A minibinder against a CUB domain of rat cubilin

An isoleucine on a surface loop lay at the heart of the site on this target, a CUB domain of rat cubilin, with a proline and a phenylalanine just before it and a pair of serines just after. All structures and effects on binding described here came from computational prediction, and none from laboratory measurement.

Target sequence: CGGYLTEDNQSFVSPDSDSNGRYDKGLSCIWYIVAPENKLVKLTFNVFTLEGPSSAGSCVYDYVQIADGASINSYLGGKFCGSRMPAPFISSGNFLTFQFVSDVTVEMRGFNATYTFV

Starting binder: GARVESYDVKRRGDYVIVFIWVRDPDGNRGRVAVMVDPNDLSDMEILVPRPDSYTVNSPELKRRFAKVLKRLLSDPELRREAVEELVELLDNQ

A model of the two together, with the target as the first chain:
């Protein structure tokens, strides 16, 4: 799962290999969204429901992590989980990195995200 | 409150984006982006990528942003004081 996304105005989703409406367990997927040199990436969520945070408030089970740049280690945007839909993201350059992690238990509806080049 | 570390203004056809990199009192880096139509400052998005941000779309906040953005974007020097004022408005929510 994951890979390079280079076409404008596309959507991608959390993997659901059984088509049971719940994302697969034990995933670590990374998508690299690559716009043309002089364009930025704007990403929005259409669906977002992941396993919620720990009692301490941290997304330690299942999460999406978004970075402004070509690597998940570029300018961390934080981890998102639970059922509150994250606000739209915009990159400062032509790369946005998107990671989805799921653990071995508790699957939810997952995400559907769309990106455009702006 | 958060302190401005750097900022950048990108102008693209029908819109302008103001990027503001900040550091909060705990030392964490954050990034604010404001995407606006320079010919209609009521048409803006304020993007704060922190998980604890809940509402940055209030009409009153956007009206105050528009006044500051008009001053910032009309100044060829892109003075830092206006950028700091935007961050102060966000801190006072």
């Amino acid at each position: 799962c994951g890979g390079y996304l280079t076409e404008d105005n596309q959507s991608f989703v959390s993997p659901d290999s059984d088509s049971n409406g719940r994302y697969d367990k034990g995933l670590s997927c990374i998508w690299y969204i690559v716009a043309p040199e002089n364009k930025l990436v704007k990403l929005t969520f259409n669906v977002f429901t992941l396993e919620g945070p720990s009692s301490a408030g941290s997304c330690v089970y299942d999460y999406v992590q978004i970075a402004d740049g070509a690597s998940i280690n570029s300018y961390l945007g934080g981890k998102f989980c639970g059922s509150r839909m994250p606000a739209p993201f915009i990159s400062s350059g032509n790369f946005l990195t998107f990671q989805f992690v799921s653990d071995v238990t508790v699957e939810m509806r997952g995400f559907n995200a769309t990106y455009t080049f702006v | 409150g958060a302190r401005v570390e750097s900022y950048d203004v990108k102008r693209r056809g029908d819109y302008v984006i103001v990027f503001i990199w900040v550091r909060d009192p705990d030392g964490n880096r954050g990034r604010v982006a404001v995407m606006v139509d320079p010919n209609d400052l009521s048409d803006m998005e304020i993007l704060v990528p922190r998980p604890d941000s809940y509402t940055v779309n209030s009409p009153e906040l956007k009206r105050r942003f528009a006044k500051v953005l008009k001053r910032l974007l009309s100044d060829p020097e892109l003075r830092r004081e206006a950028v700091e004022e935007l961050v102060e408005l966000l801190d006072n929510q």

The first variant carried R12Y, and the prediction was that if this swap went ahead, the starting design would remain the better binder. Binder Arg12, on the first strand, had hydrogen-bonded to the backbone of target Asn38. The tyrosine version could not be placed reliably, so its contacts were unknown.

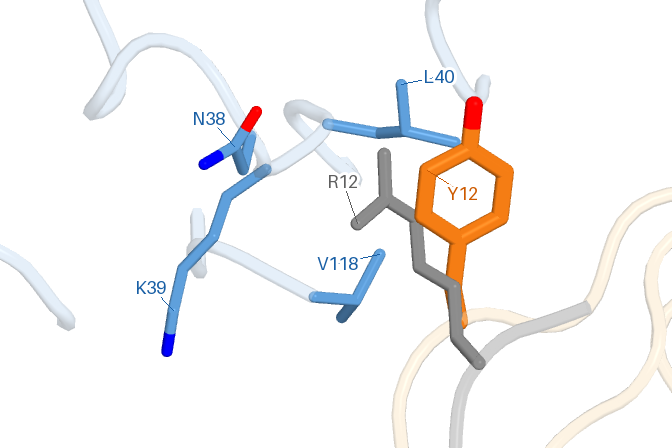
The R12Y swap beside target Asn38, Leu40 and Val118, with the old side chain gray, the new one orange and target residues blue. The close-ups each come from a single predicted structure, whose polar contacts are dashed; the discussion ignores those that don't recur across predictions.

As a variant of the starting design, P49H was predicted to be a far stronger binder, and it became the current lead. On the fourth strand, binder Pro49 had rested against target Phe89 alone, whereas histidine also reached Phe80 and Ala87. The larger, flat ring probably covered this aromatic patch more fully.

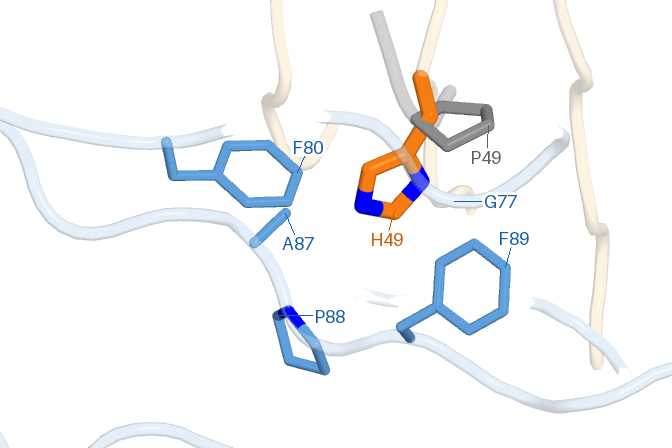
The P49H swap with target Phe80, Ala87 and Phe89.

The F19K/R31N/E45I change seemed to hurt predicted binding. Binder Phe19, on the second strand, had lain across target Leu40, Ile90, Ser91 and Ser92. Lysine gave up that packing and took over binder Arg31's salt bridge to target Asp68 and hydrogen bond to the Ile90 backbone. Binder Asn31 bonded to the backbone of target Gly77, and Ile45 could not keep the glutamate's salt bridge to target Lys42. No single swap could be blamed.

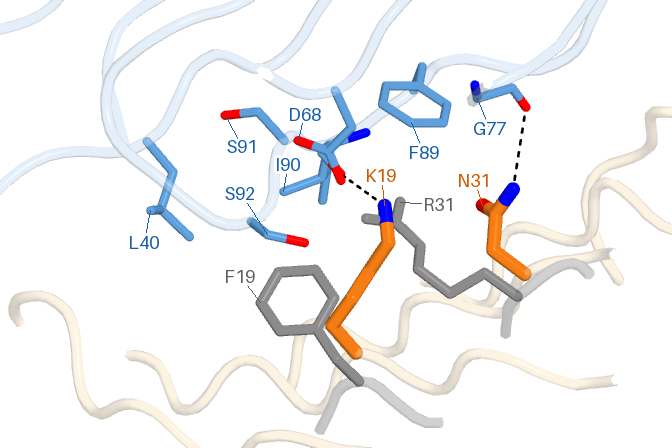
The F19K and R31N swaps with target Asp68, Gly77 and Ile90.

If Y54Q were adopted, the modelled binding would be weaker than the current lead's. Either residue at this fifth-strand position only grazed target Ala87, which explained little. Elsewhere, binder Tyr15 left target Val118 and binder Leu47 left target Ile90, so the effect may have been indirect.

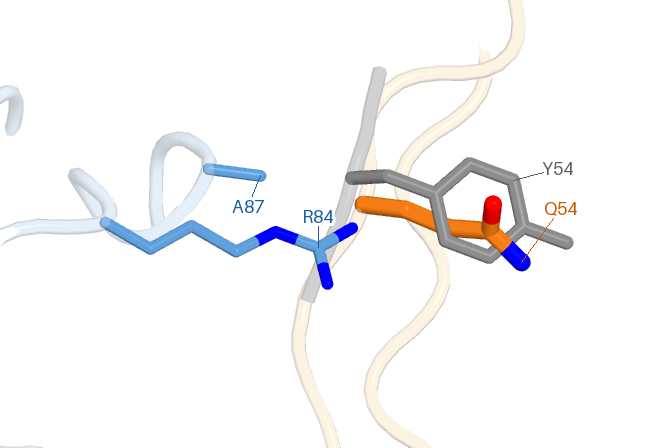
The Y54Q swap near target Arg84 and Ala87.

The V22I variant was computed to bind about as well as the current lead and was not kept. Neither side chain at this second-strand position made lasting contact with the target.

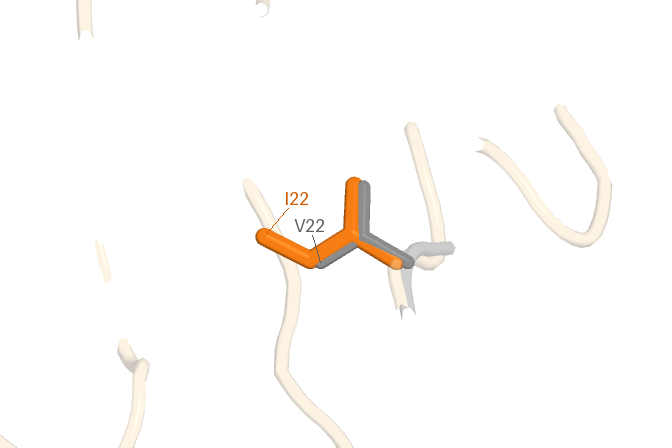
The V22I swap, with no target residue near enough to draw.

The F19Y/L47F/H49F change appeared to hurt predicted binding badly. Binder Phe47 kept the leucine's contacts with target Pro88 and Ile90, and binder Phe49 covered the histidine's patch plus Pro88. Binder Tyr19 hydrogen-bonded to the backbone of target Ser91 but lost Leu40 and Ile90. That lost nonpolar packing was a plausible cause, though this variant did not separate the swaps.

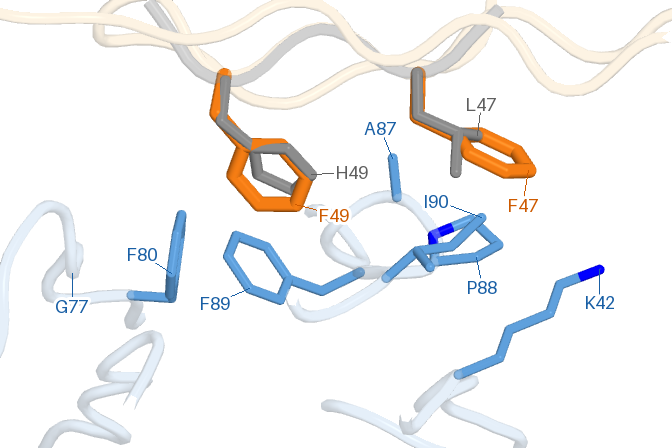
The H49F and L47F swaps with target Phe80, Pro88, Phe89 and Ile90.

If M35L went ahead, the current lead was expected to be roughly matched, and it stayed in place. Binder Met35, on the third strand, had touched target Ile90 and Val118, while the shorter leucine reached only Ile90. Binder Tyr15 also let go of Val118, suggesting that this edge of the site contributed little.

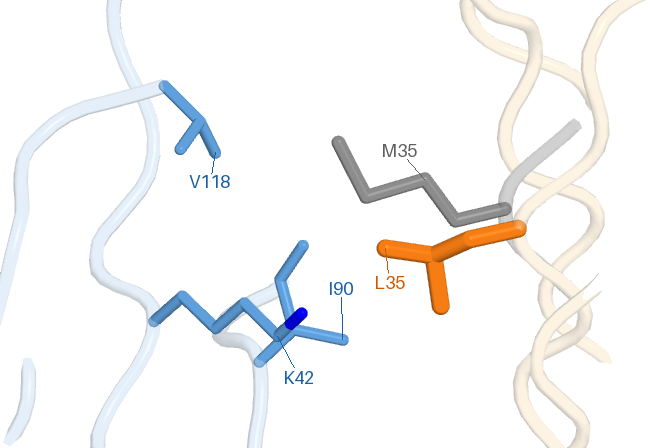
The M35L swap with target Lys42, Ile90 and Val118.

As a variant of the current lead, F19Y/R29N/H49I was a far weaker binder in the prediction. Binder Tyr19 again lost target Leu40 and Ile90, and binder Ile49 kept target Phe89 but missed Phe80 and Ala87. Binder position 29 had no stable contact before or after. Thinner packing at either patch could have caused the drop.

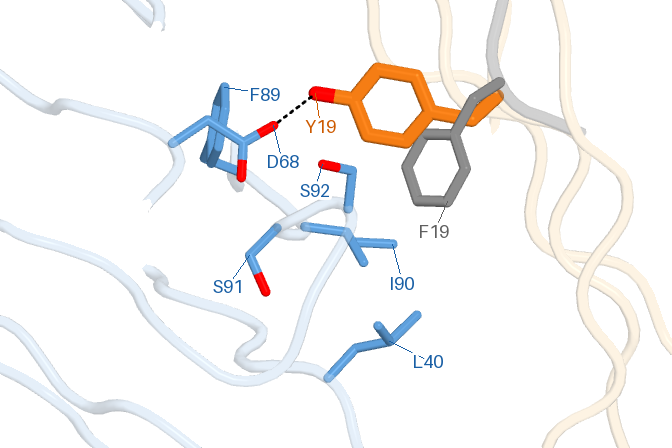
The F19Y swap with target Leu40, Ile90, Ser91 and Ser92.

The S53N/Y54L/T55D change seemed to do great harm to modelled binding. Binder Ser53 had nestled against target Phe80 and Pro86 and hydrogen-bonded to the Ala87 backbone, whereas asparagine merely brushed target Arg84. Binder positions 54 and 55 lost their faint contacts too. The fifth strand had apparently come away from the target, though the responsible swap was not isolated.

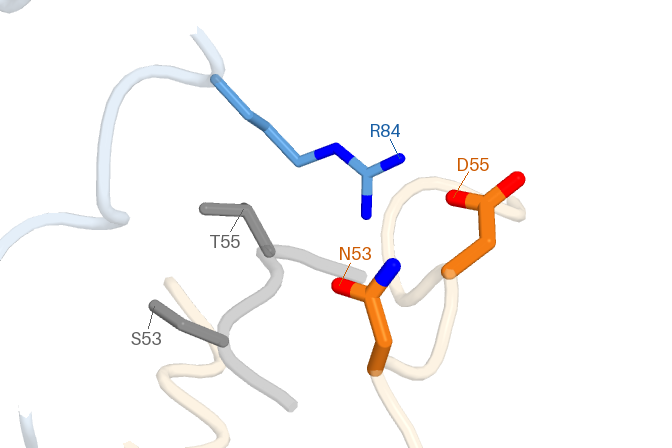
The S53N and T55D swaps near target Arg84, with the old binder laid onto the new pose.

With R12I in place, the binder was predicted to roughly equal the current lead, which was retained. Binder Ile12 traded the arginine's hydrogen bond to target Asn38 for nonpolar contact with Leu40 and Val118. Binder Trp21 and Gly30 picked up target Tyr75, while binder Tyr15 lost Val118. The gains and losses may have cancelled.

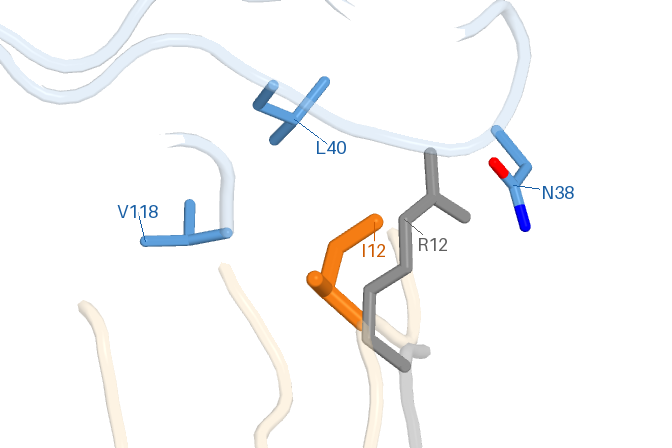
The R12I swap with target Asn38, Leu40 and Val118.

The K10T/I17K/E45T variant was modelled as a much weaker binder. In the current lead, binder Lys10 leaned on target Leu40, binder Ile17 met target Ile90, and binder Glu45 paired with target Lys42. The variant had no trustworthy pose, so a charge beside nonpolar Ile90 and a lost salt bridge remained only possible explanations.

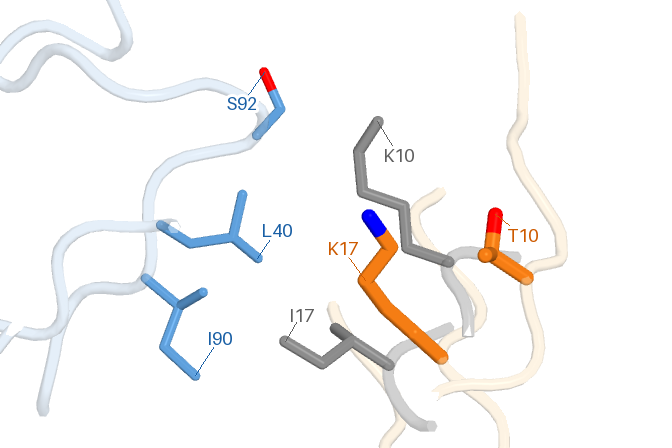
The I17K and K10T swaps with target Leu40, Ile90 and Ser92.

The M35V change seemed to do next to nothing to predicted binding and was set aside. Binder Val35 scarcely reached target Ile90 and no longer met Val118. As with leucine, the methionine's reach looked dispensable.

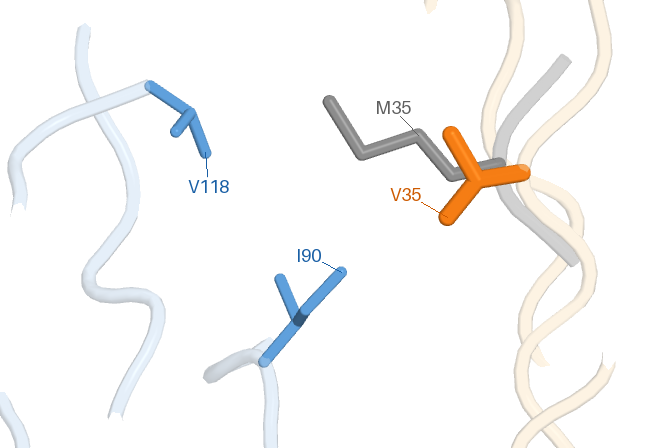
The M35V swap with target Ile90 and Val118.

If L47Y/R50G/D52E went ahead, the current lead was predicted to be outperformed, and these swaps were carried forward alongside P49H. Binder Tyr47, on the fourth strand, kept the leucine's hold on target Pro88 and Ile90 and extended to Lys42. Binder Trp21 also gained target Tyr75. The binder's loop positions 50 and 52 made no persistent contact in either form, so the tyrosine was the likeliest contributor, though not an isolated one.

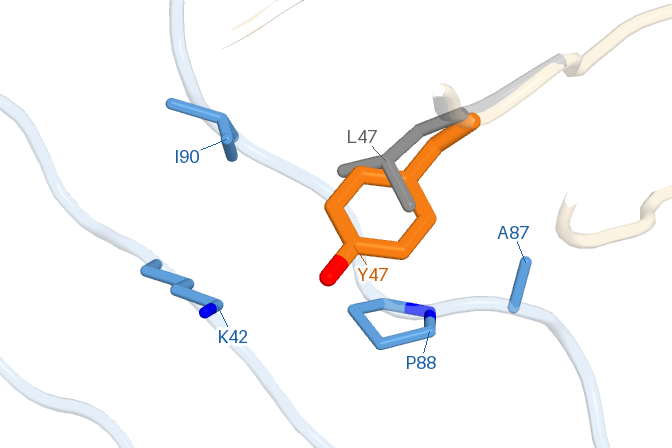
The L47Y swap with target Lys42, Pro88 and Ile90.

As a variant of this new lead, the reversal Y47L was a weaker predicted binder. Binder Leu47 still met target Pro88 and Ile90 but fell short of Lys42. Because the loop swaps stayed, this showed that the tyrosine itself mattered, perhaps by laying its ring along the lysine's hydrocarbon chain.

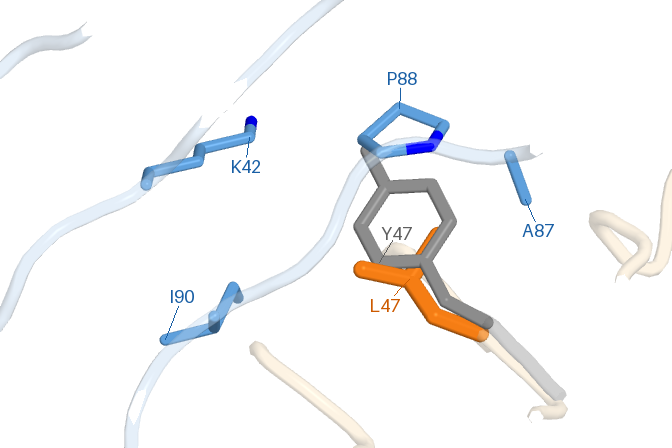
The Y47L swap with target Lys42, Pro88 and Ile90.

The K10Y change appeared to hurt computed binding. Binder Lys10, on the first strand, had lain against target Leu40, while tyrosine found no consistent partner. A flexible chain probably fitted there more easily than a rigid ring.

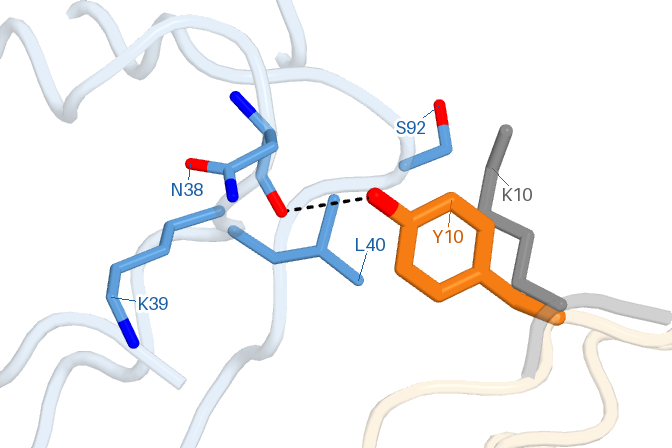
The K10Y swap with target Asn38, Leu40 and Ser92.

If H49L were adopted, the current lead was expected to remain the better binder. In that lead, binder His49 sat against target Ala87 and Phe89 and hydrogen-bonded to the Pro88 backbone. Leucine shifted to target Gly77 and Phe80. Its side chain offered neither a ring nor a hydrogen bond donor, which may explain the loss.

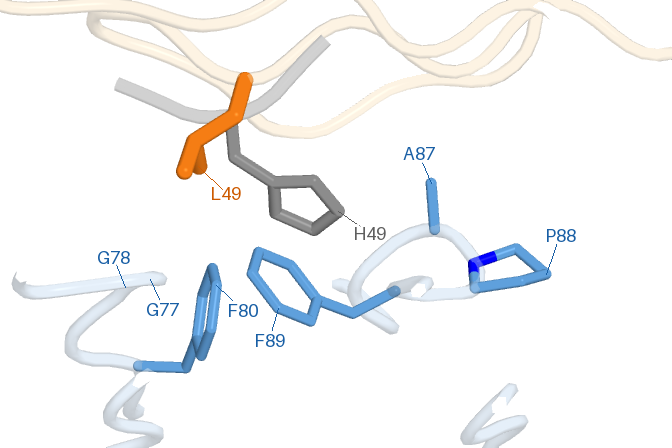
The H49L swap with target Gly77, Phe80, Ala87, Pro88 and Phe89.

On its own, F19Y gave a far weaker binder than the current lead in the prediction. Binder Tyr19 bonded to the backbone of target Ser91 and stayed against Ser91 and Ser92, but again lost Leu40 and Ile90. Accommodating the hydroxyl probably drew the ring off those nonpolar residues. This swap might therefore have accounted for much of the loss in the earlier combinations containing it.

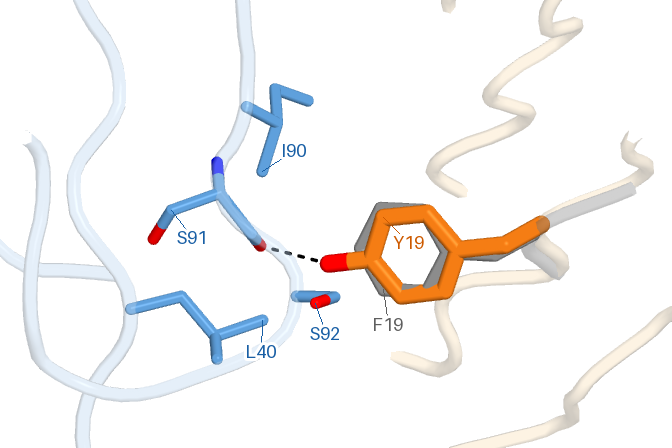
The F19Y swap with target Leu40, Ile90, Ser91 and Ser92.

The best design overall carried L47Y/P49H/R50G/D52E. It was predicted to bind far better than the starting design, and its interface was modelled with confidence.

Final binder: GARVESYDVKRRGDYVIVFIWVRDPDGNRGRVAVMVDPNDLSDMEIYVHGPESYTVNSPELKRRFAKVLKRLLSDPELRREAVEELVELLDNQ

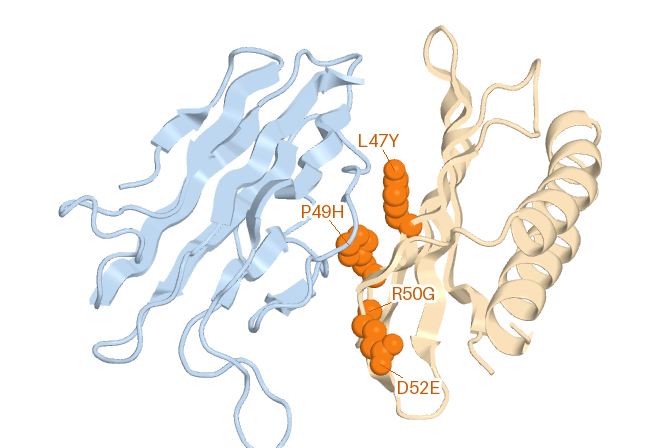
The whole final complex, with the target pale blue, the binder pale orange and side chains that differ from the start as orange spheres.

The predictions favored a binder whose strands covered the target loop from Ala87 to Ser92 with well-fitted rings. That meant phenylalanine at binder position 19 over target Leu40 and Ile90, tyrosine at 47 spanning target Lys42, Pro88 and Ile90, and histidine at 49 against target Phe89 and the Pro88 backbone. Around these, the best design kept binder Lys10 on target Leu40, binder Arg31 and Glu45 paired with target Asp68 and Lys42, and a small polar binder Ser53 bonded to the backbone of target Ala87. The salt bridges and the serine were changed only in combinations, so their individual worth stayed uncertain.

The predictions tolerated leucine or valine at binder position 35 and isoleucine at 12 or 22. They disfavored tyrosine at 10, 12 and especially 19, leucine at 47 or 49, glutamine at 54, and the joint replacement of positions 53 to 55.